Client: What is the target?

Consultant: It is a B12-binding domain-containing protein from the Terrabacteria group, possibly just one domain of it. The site is a patch of helices and neighbouring loops, mixing aromatic, aliphatic and polar side chains.

Client: Here is the target sequence: MNHENIYDHFLTYLKKEDKKQSVLFALSLLEEEKLSIEDLYKHILAPSLIFFECDVNDEDICIWKEHTRTSIIRTIIEAVYPYIVKRLEKIKPIGKKVVVLTPAFEYHEIGAIMVSHLMVLQGFDATYIGANTPKQDIISALRAYHPDYIALSVTNPYNIVVTQQICDEIKKFFPEIKIILGGQAFNDQAALSSVKYDYLLSDFDAIKQFADEVSV

And here is the starting minibinder: MTFEEALEEFKEKFREYLKKKGIASERTLEDWYNRGLYHGFKNGFNLSEDDMEYVWEELEEIWEENNQ

Consultant: All structures and outcomes here are computed by a model, and none is measured at the bench. The starting binder, which the model cannot place confidently, is the first baseline. Each mutant is built on the current baseline and compared with it.

Client: Would the binder bind better or worse after L47I and M52I?

Consultant: Worse, the model predicts. These swaps put beta-branched side chains in the binder's loop and helix 3. Neither version settles on the target, so contacts cannot explain the drop. The baseline stays.

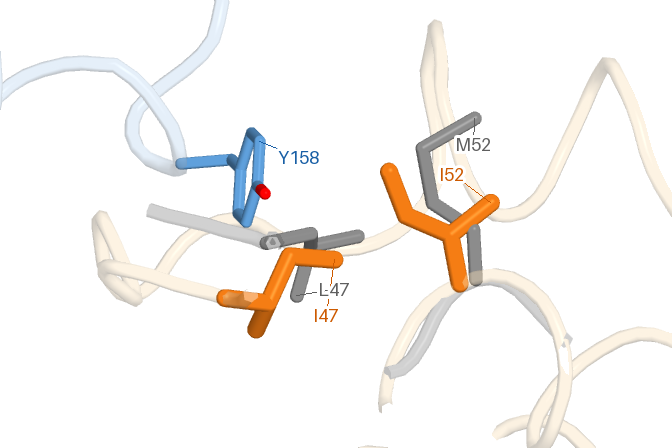
M52I and L47I near target Y158, with the old binder laid onto the new pose, old side chains gray, new ones orange and target residues blue. In every panel, a dashed line is a polar contact in that particular model; the description keeps to bonds found in a majority of the models.

Client: In which direction do R35M, F41T and N46Q push binding?

Consultant: Nowhere much, by prediction. Helix 2 loses a charge and an aromatic ring, and a loop amide lengthens. The binder still has no reliable placement, so this says little about those positions. The swaps are dropped.

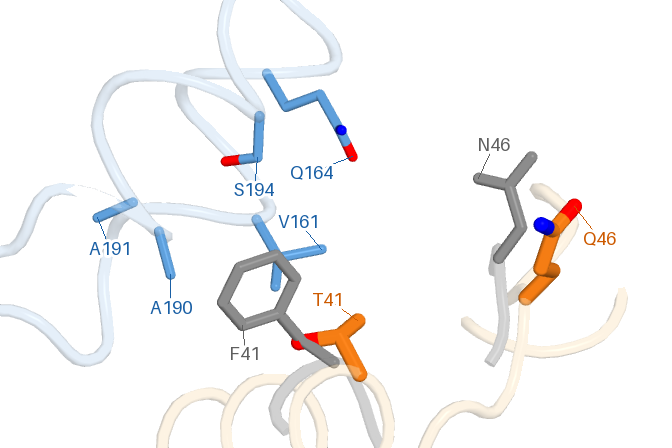
F41T and N46Q with target V161, Q164, A190, A191 and S194.

Client: Say we engineer in R27K and N34I. Gain, loss, or no real change?

Consultant: A predicted gain, and the binder now adopts a definite pose. Both swaps are in helix 2. I34 rests against the target's F105 and Y158, while K27 makes no lasting contact. A hydrophobic side chain plausibly suits those rings better than a polar amide, though the swaps arrive together. This mutant becomes the baseline.

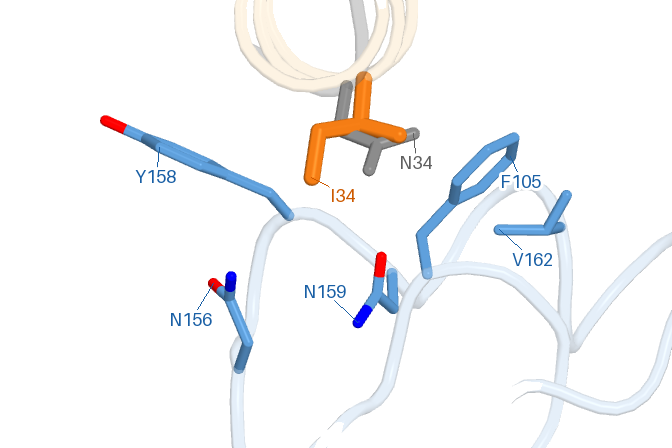
N34I with target F105, N156, Y158, N159 and V162.

Client: Can you tell me whether L47H, E49Q and M52L damage the interface?

Consultant: Yes, predicted binding suffers badly, and the pose becomes uncertain. In the baseline, the binder's L47 backbone hydrogen-bonds to target Q165. In helix 3, its E49 forms a salt bridge with target K135, despite the like-charged E169 nearby, and its M52 lies against target V161, V162 and Q165. Glutamine removes the charge and leucine shortens the reach, and either could matter. None is kept.

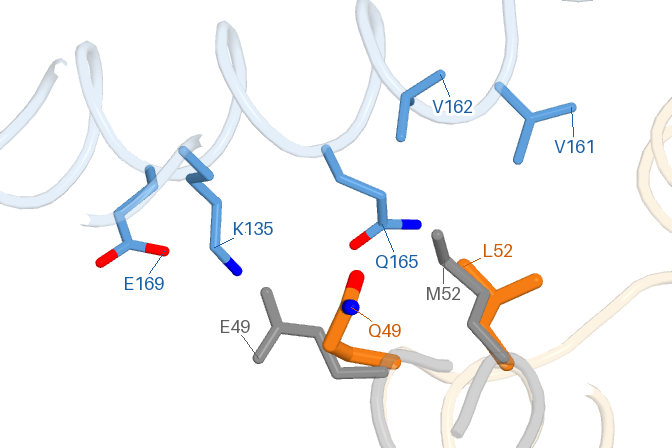
M52L and E49Q laid onto the earlier pose, with target K135, V161, V162, Q165 and E169.

Client: Better or worse after L47T and E49G?

Consultant: Much worse, apparently, with no dependable predicted pose. Threonine could in principle keep the backbone bond to target Q165, but glycine cannot pair with K135 and may loosen helix 3. That makes E49G a suspect, without clearing L47T. The baseline stands.

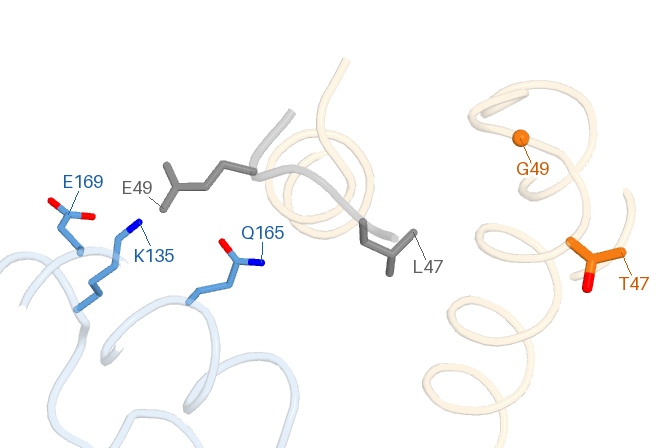
E49G and L47T laid onto the earlier pose, with target K135, Q165 and E169.

Client: Which way do Y33T, Y38E and L47M push binding?

Consultant: Sharply downward in the model, which no longer places the binder with confidence. On the baseline's helix 2, Y33 leans on target F105, and Y38 on target P157 and Y158. A small threonine and a charged glutamate probably cover those rings poorly, though the loop swap may contribute. All are discarded.

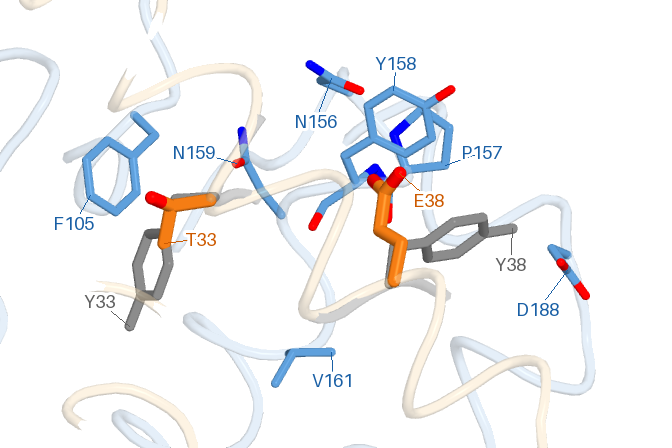
Y38E and Y33T laid onto the earlier pose, with target F105, P157, Y158 and V161.

Client: Say we put in F41W. Gain, loss, or no real change?

Consultant: A large predicted gain. The binder's F41, in helix 2, touches target V161 and S194. Tryptophan keeps those and also reaches I160, A190 and A191, so its larger ring seems to fill a mostly nonpolar patch more completely. The binder's W56, in helix 3, now meets target F105 too. This swap comes alone, so it earns the credit and enters the baseline.

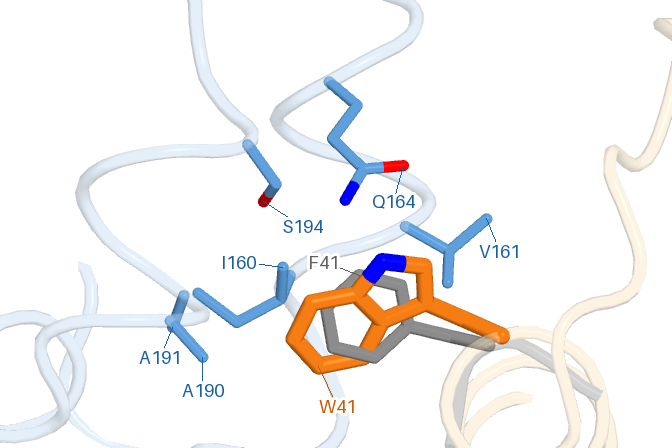
F41W with target I160, V161, Q164, A190, A191 and S194.

Client: Do K27V, I34L and Y38V damage the interface?

Consultant: Yes, heavily, according to the prediction, and the pose is no longer trustworthy. All lie in helix 2. The baseline's K27 now touches target Y107, I34 sits on F105 and Y158, and Y38 covers P157 and Y158. The replacements are all hydrophobic, so greasiness alone seems insufficient; length and shape probably count. The baseline is unchanged.

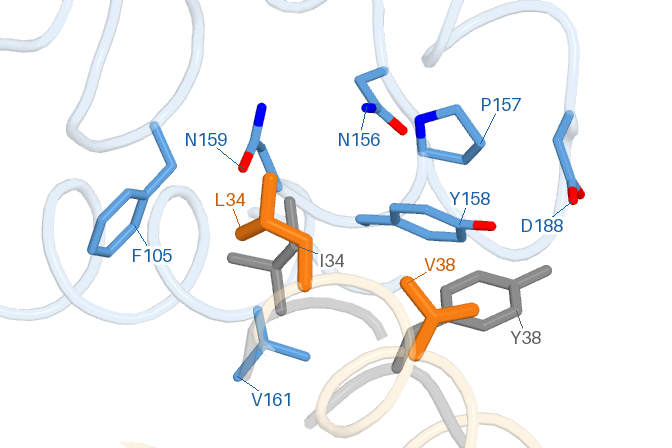
I34L and Y38V with target F105, P157, Y158 and V161.

Client: Would it bind better or worse after I34R and E49D?

Consultant: Far worse, as modelled. The binder's R34 still meets target F105 and Y158, and D49 still pairs with K135 near E169. But the pose shifts, separating binder K27 from target Y107, M52 from V161, and W56 from F105. A long, charged arginine among the rings or a shorter acid might pull the binder out of position. Neither is retained.

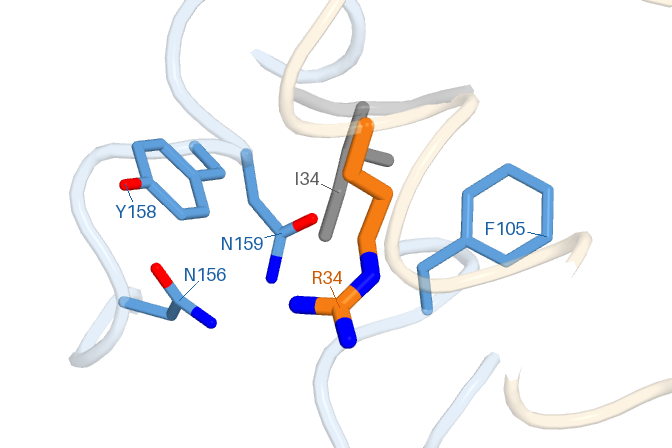
I34R with target F105, N156, Y158 and N159.

Client: In which direction do K27E, R35I and E49L push binding?

Consultant: Steeply downward, the model says, leaving no convincing pose. The binder's K27 and R35 lie against target Y107 and Y158 respectively, and long basic side chains often sit well on aromatic rings. Both are replaced, while leucine at 49 forfeits the salt bridge to K135. The blame cannot be divided, and the baseline stays.

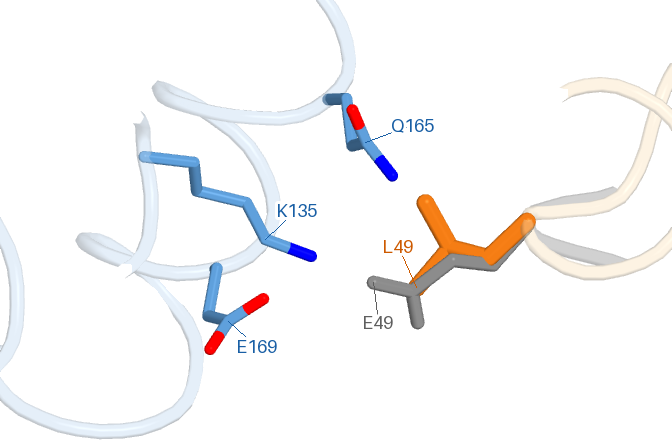
E49L laid onto the earlier pose, with target K135, Q165 and E169.

Client: Say we engineer in K27M, R35T and L37I. Gain, loss, or no real change?

Consultant: A large predicted loss, with the placement again in doubt. Helix 2 gives up the positive charges beside target Y107 and Y158. Its L37, which rests on target V161, becomes beta-branched, which may suit both the contact and the helix less well. These are dropped too.

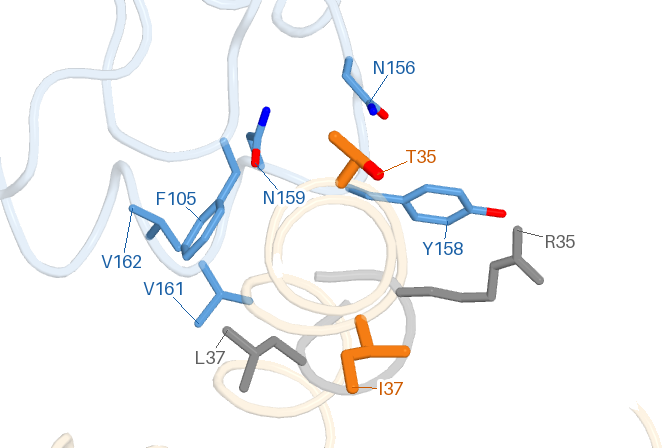
L37I and R35T laid onto the earlier pose, with target F105, Y158, V161 and V162.

Client: Would you be able to tell me whether E26Y, L29F and G40L damage the interface?

Consultant: No, they are predicted to benefit binding. None of these helix 2 positions steadily touches the target, before or after, though the binder's L47 gains contact with target V161. The effect looks indirect: replacing glycine may steady the helix, and larger side chains may firm up the binder's own packing. No swap can be singled out, and all join the baseline.

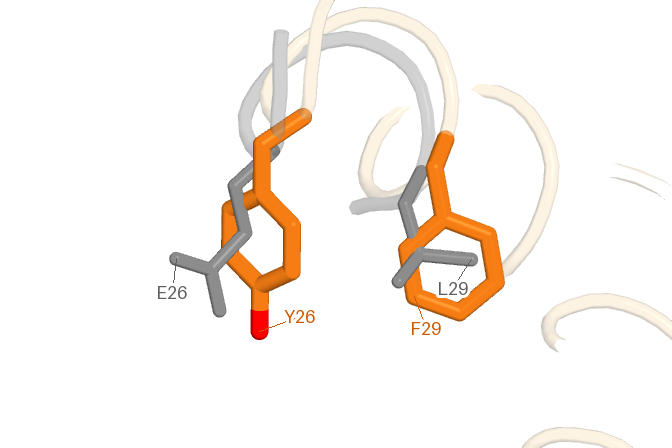
E26Y and L29F, with no target residue near enough to draw.

Client: Better or worse after R35N, L47F and E49P?

Consultant: Much worse, by prediction. The baseline's R35 both lies on target Y158 and hydrogen-bonds to it; asparagine keeps only the packing. The binder's F47 touches V161 as leucine does. P49 meets target Q165 but gives up the K135 salt bridge. The lost polar interactions are plausible causes, and the baseline holds.

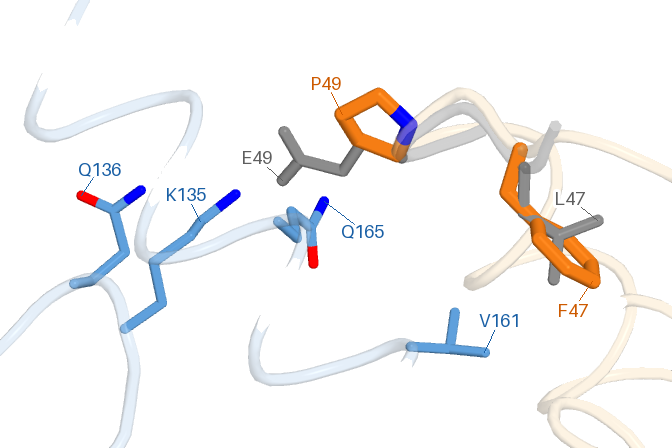
E49P and L47F with target K135, Q136, V161 and Q165.

Client: Which way do K27V, R35I and L37M push binding?

Consultant: Strongly downward in the model. The binder's K27 only grazes target Y107, and valine loses even that. I35 stays against Y158 but cannot hydrogen-bond through its side chain. M37 still meets V161, yet the binder's M52 comes away from V161 and V162, perhaps displaced by the changed packing. None carries forward.

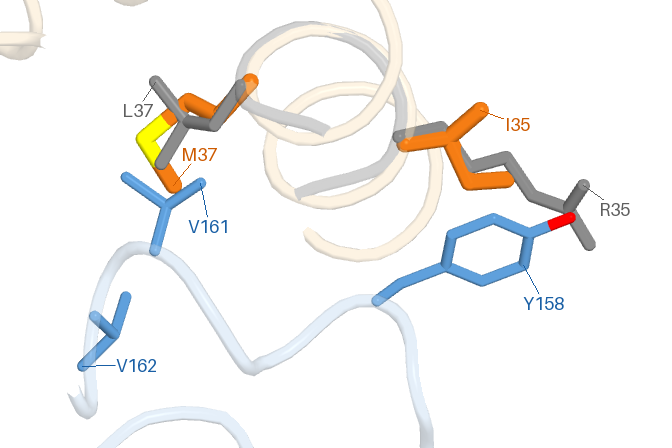
L37M and R35I with target Y158, V161 and V162.

Client: Say we make K27R. Gain, loss, or no real change?

Consultant: No real change is predicted. Arginine lies more fully against target Y107 than lysine does, without apparent benefit. Since this reverses R27K, it suggests that N34I drove their joint gain, although the background now differs. The baseline keeps K27.

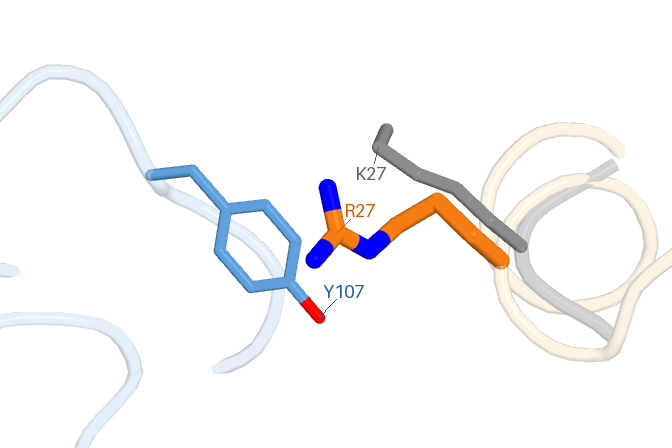
K27R with target Y107.

Client: Do D50E and E53D damage the interface?

Consultant: No, predicted binding holds about level. Both helix 3 swaps preserve the charge, and neither position has a steady target contact in either form. The baseline stays.

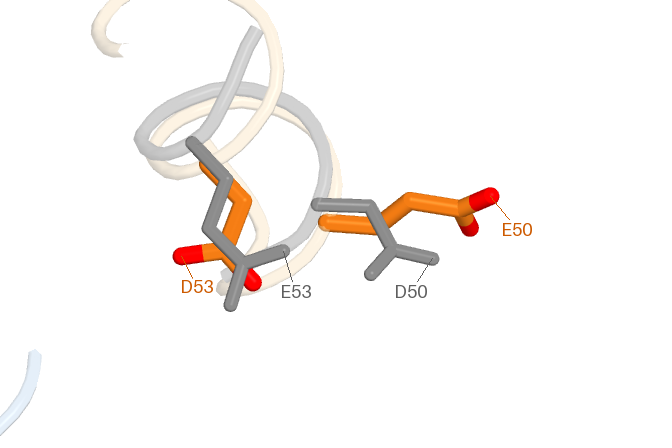
D50E and E53D, with no target residue close enough to draw.

Client: Which design is best overall?

Consultant: The one carrying E26Y, R27K, L29F, N34I, G40L and F41W. It has a confident modelled interface and is predicted to bind far better than the start.

Its sequence is: MTFEEALEEFKEKFREYLKKKGIASYKTFEDWYIRGLYHLWKNGFNLSEDDMEYVWEELEEIWEENNQ

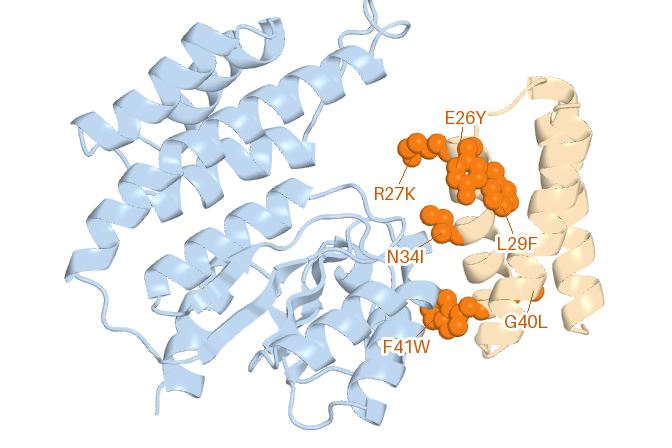
The whole final complex, with the target pale blue, the binder pale orange and side chains that differ from the start as orange spheres.

Client: So what does this target want from a binder?

Consultant: The predictions favor a helix with well-fitted hydrophobic and aromatic side chains. The clearest evidence is for tryptophan at binder position 41, over target I160, V161, A190, A191 and S194. Next comes isoleucine at 34, against F105 and Y158. The binder's Y33 and W56 also cover F105, Y38 covers P157 and Y158, and L37, L47 and M52 gather around V161.

Polar contacts complete the modelled interface: binder R35 hydrogen-bonds to target Y158, E49 pairs with K135, and E30, which is never varied, touches F105 and hydrogen-bonds to Y107. Lysine or arginine serves at 27, and conservative swaps at 50 and 53 are tolerated. Bulkier residues at 26, 29 and 40 help as a group, apparently indirectly.

The predictions argue against shrinking the binder's tyrosines at 33 and 38, putting charge at 34, replacing R35 or E49, or reshaping L37, L47 and M52. Those warnings come from combined swaps, so each is less certain than the case for W41.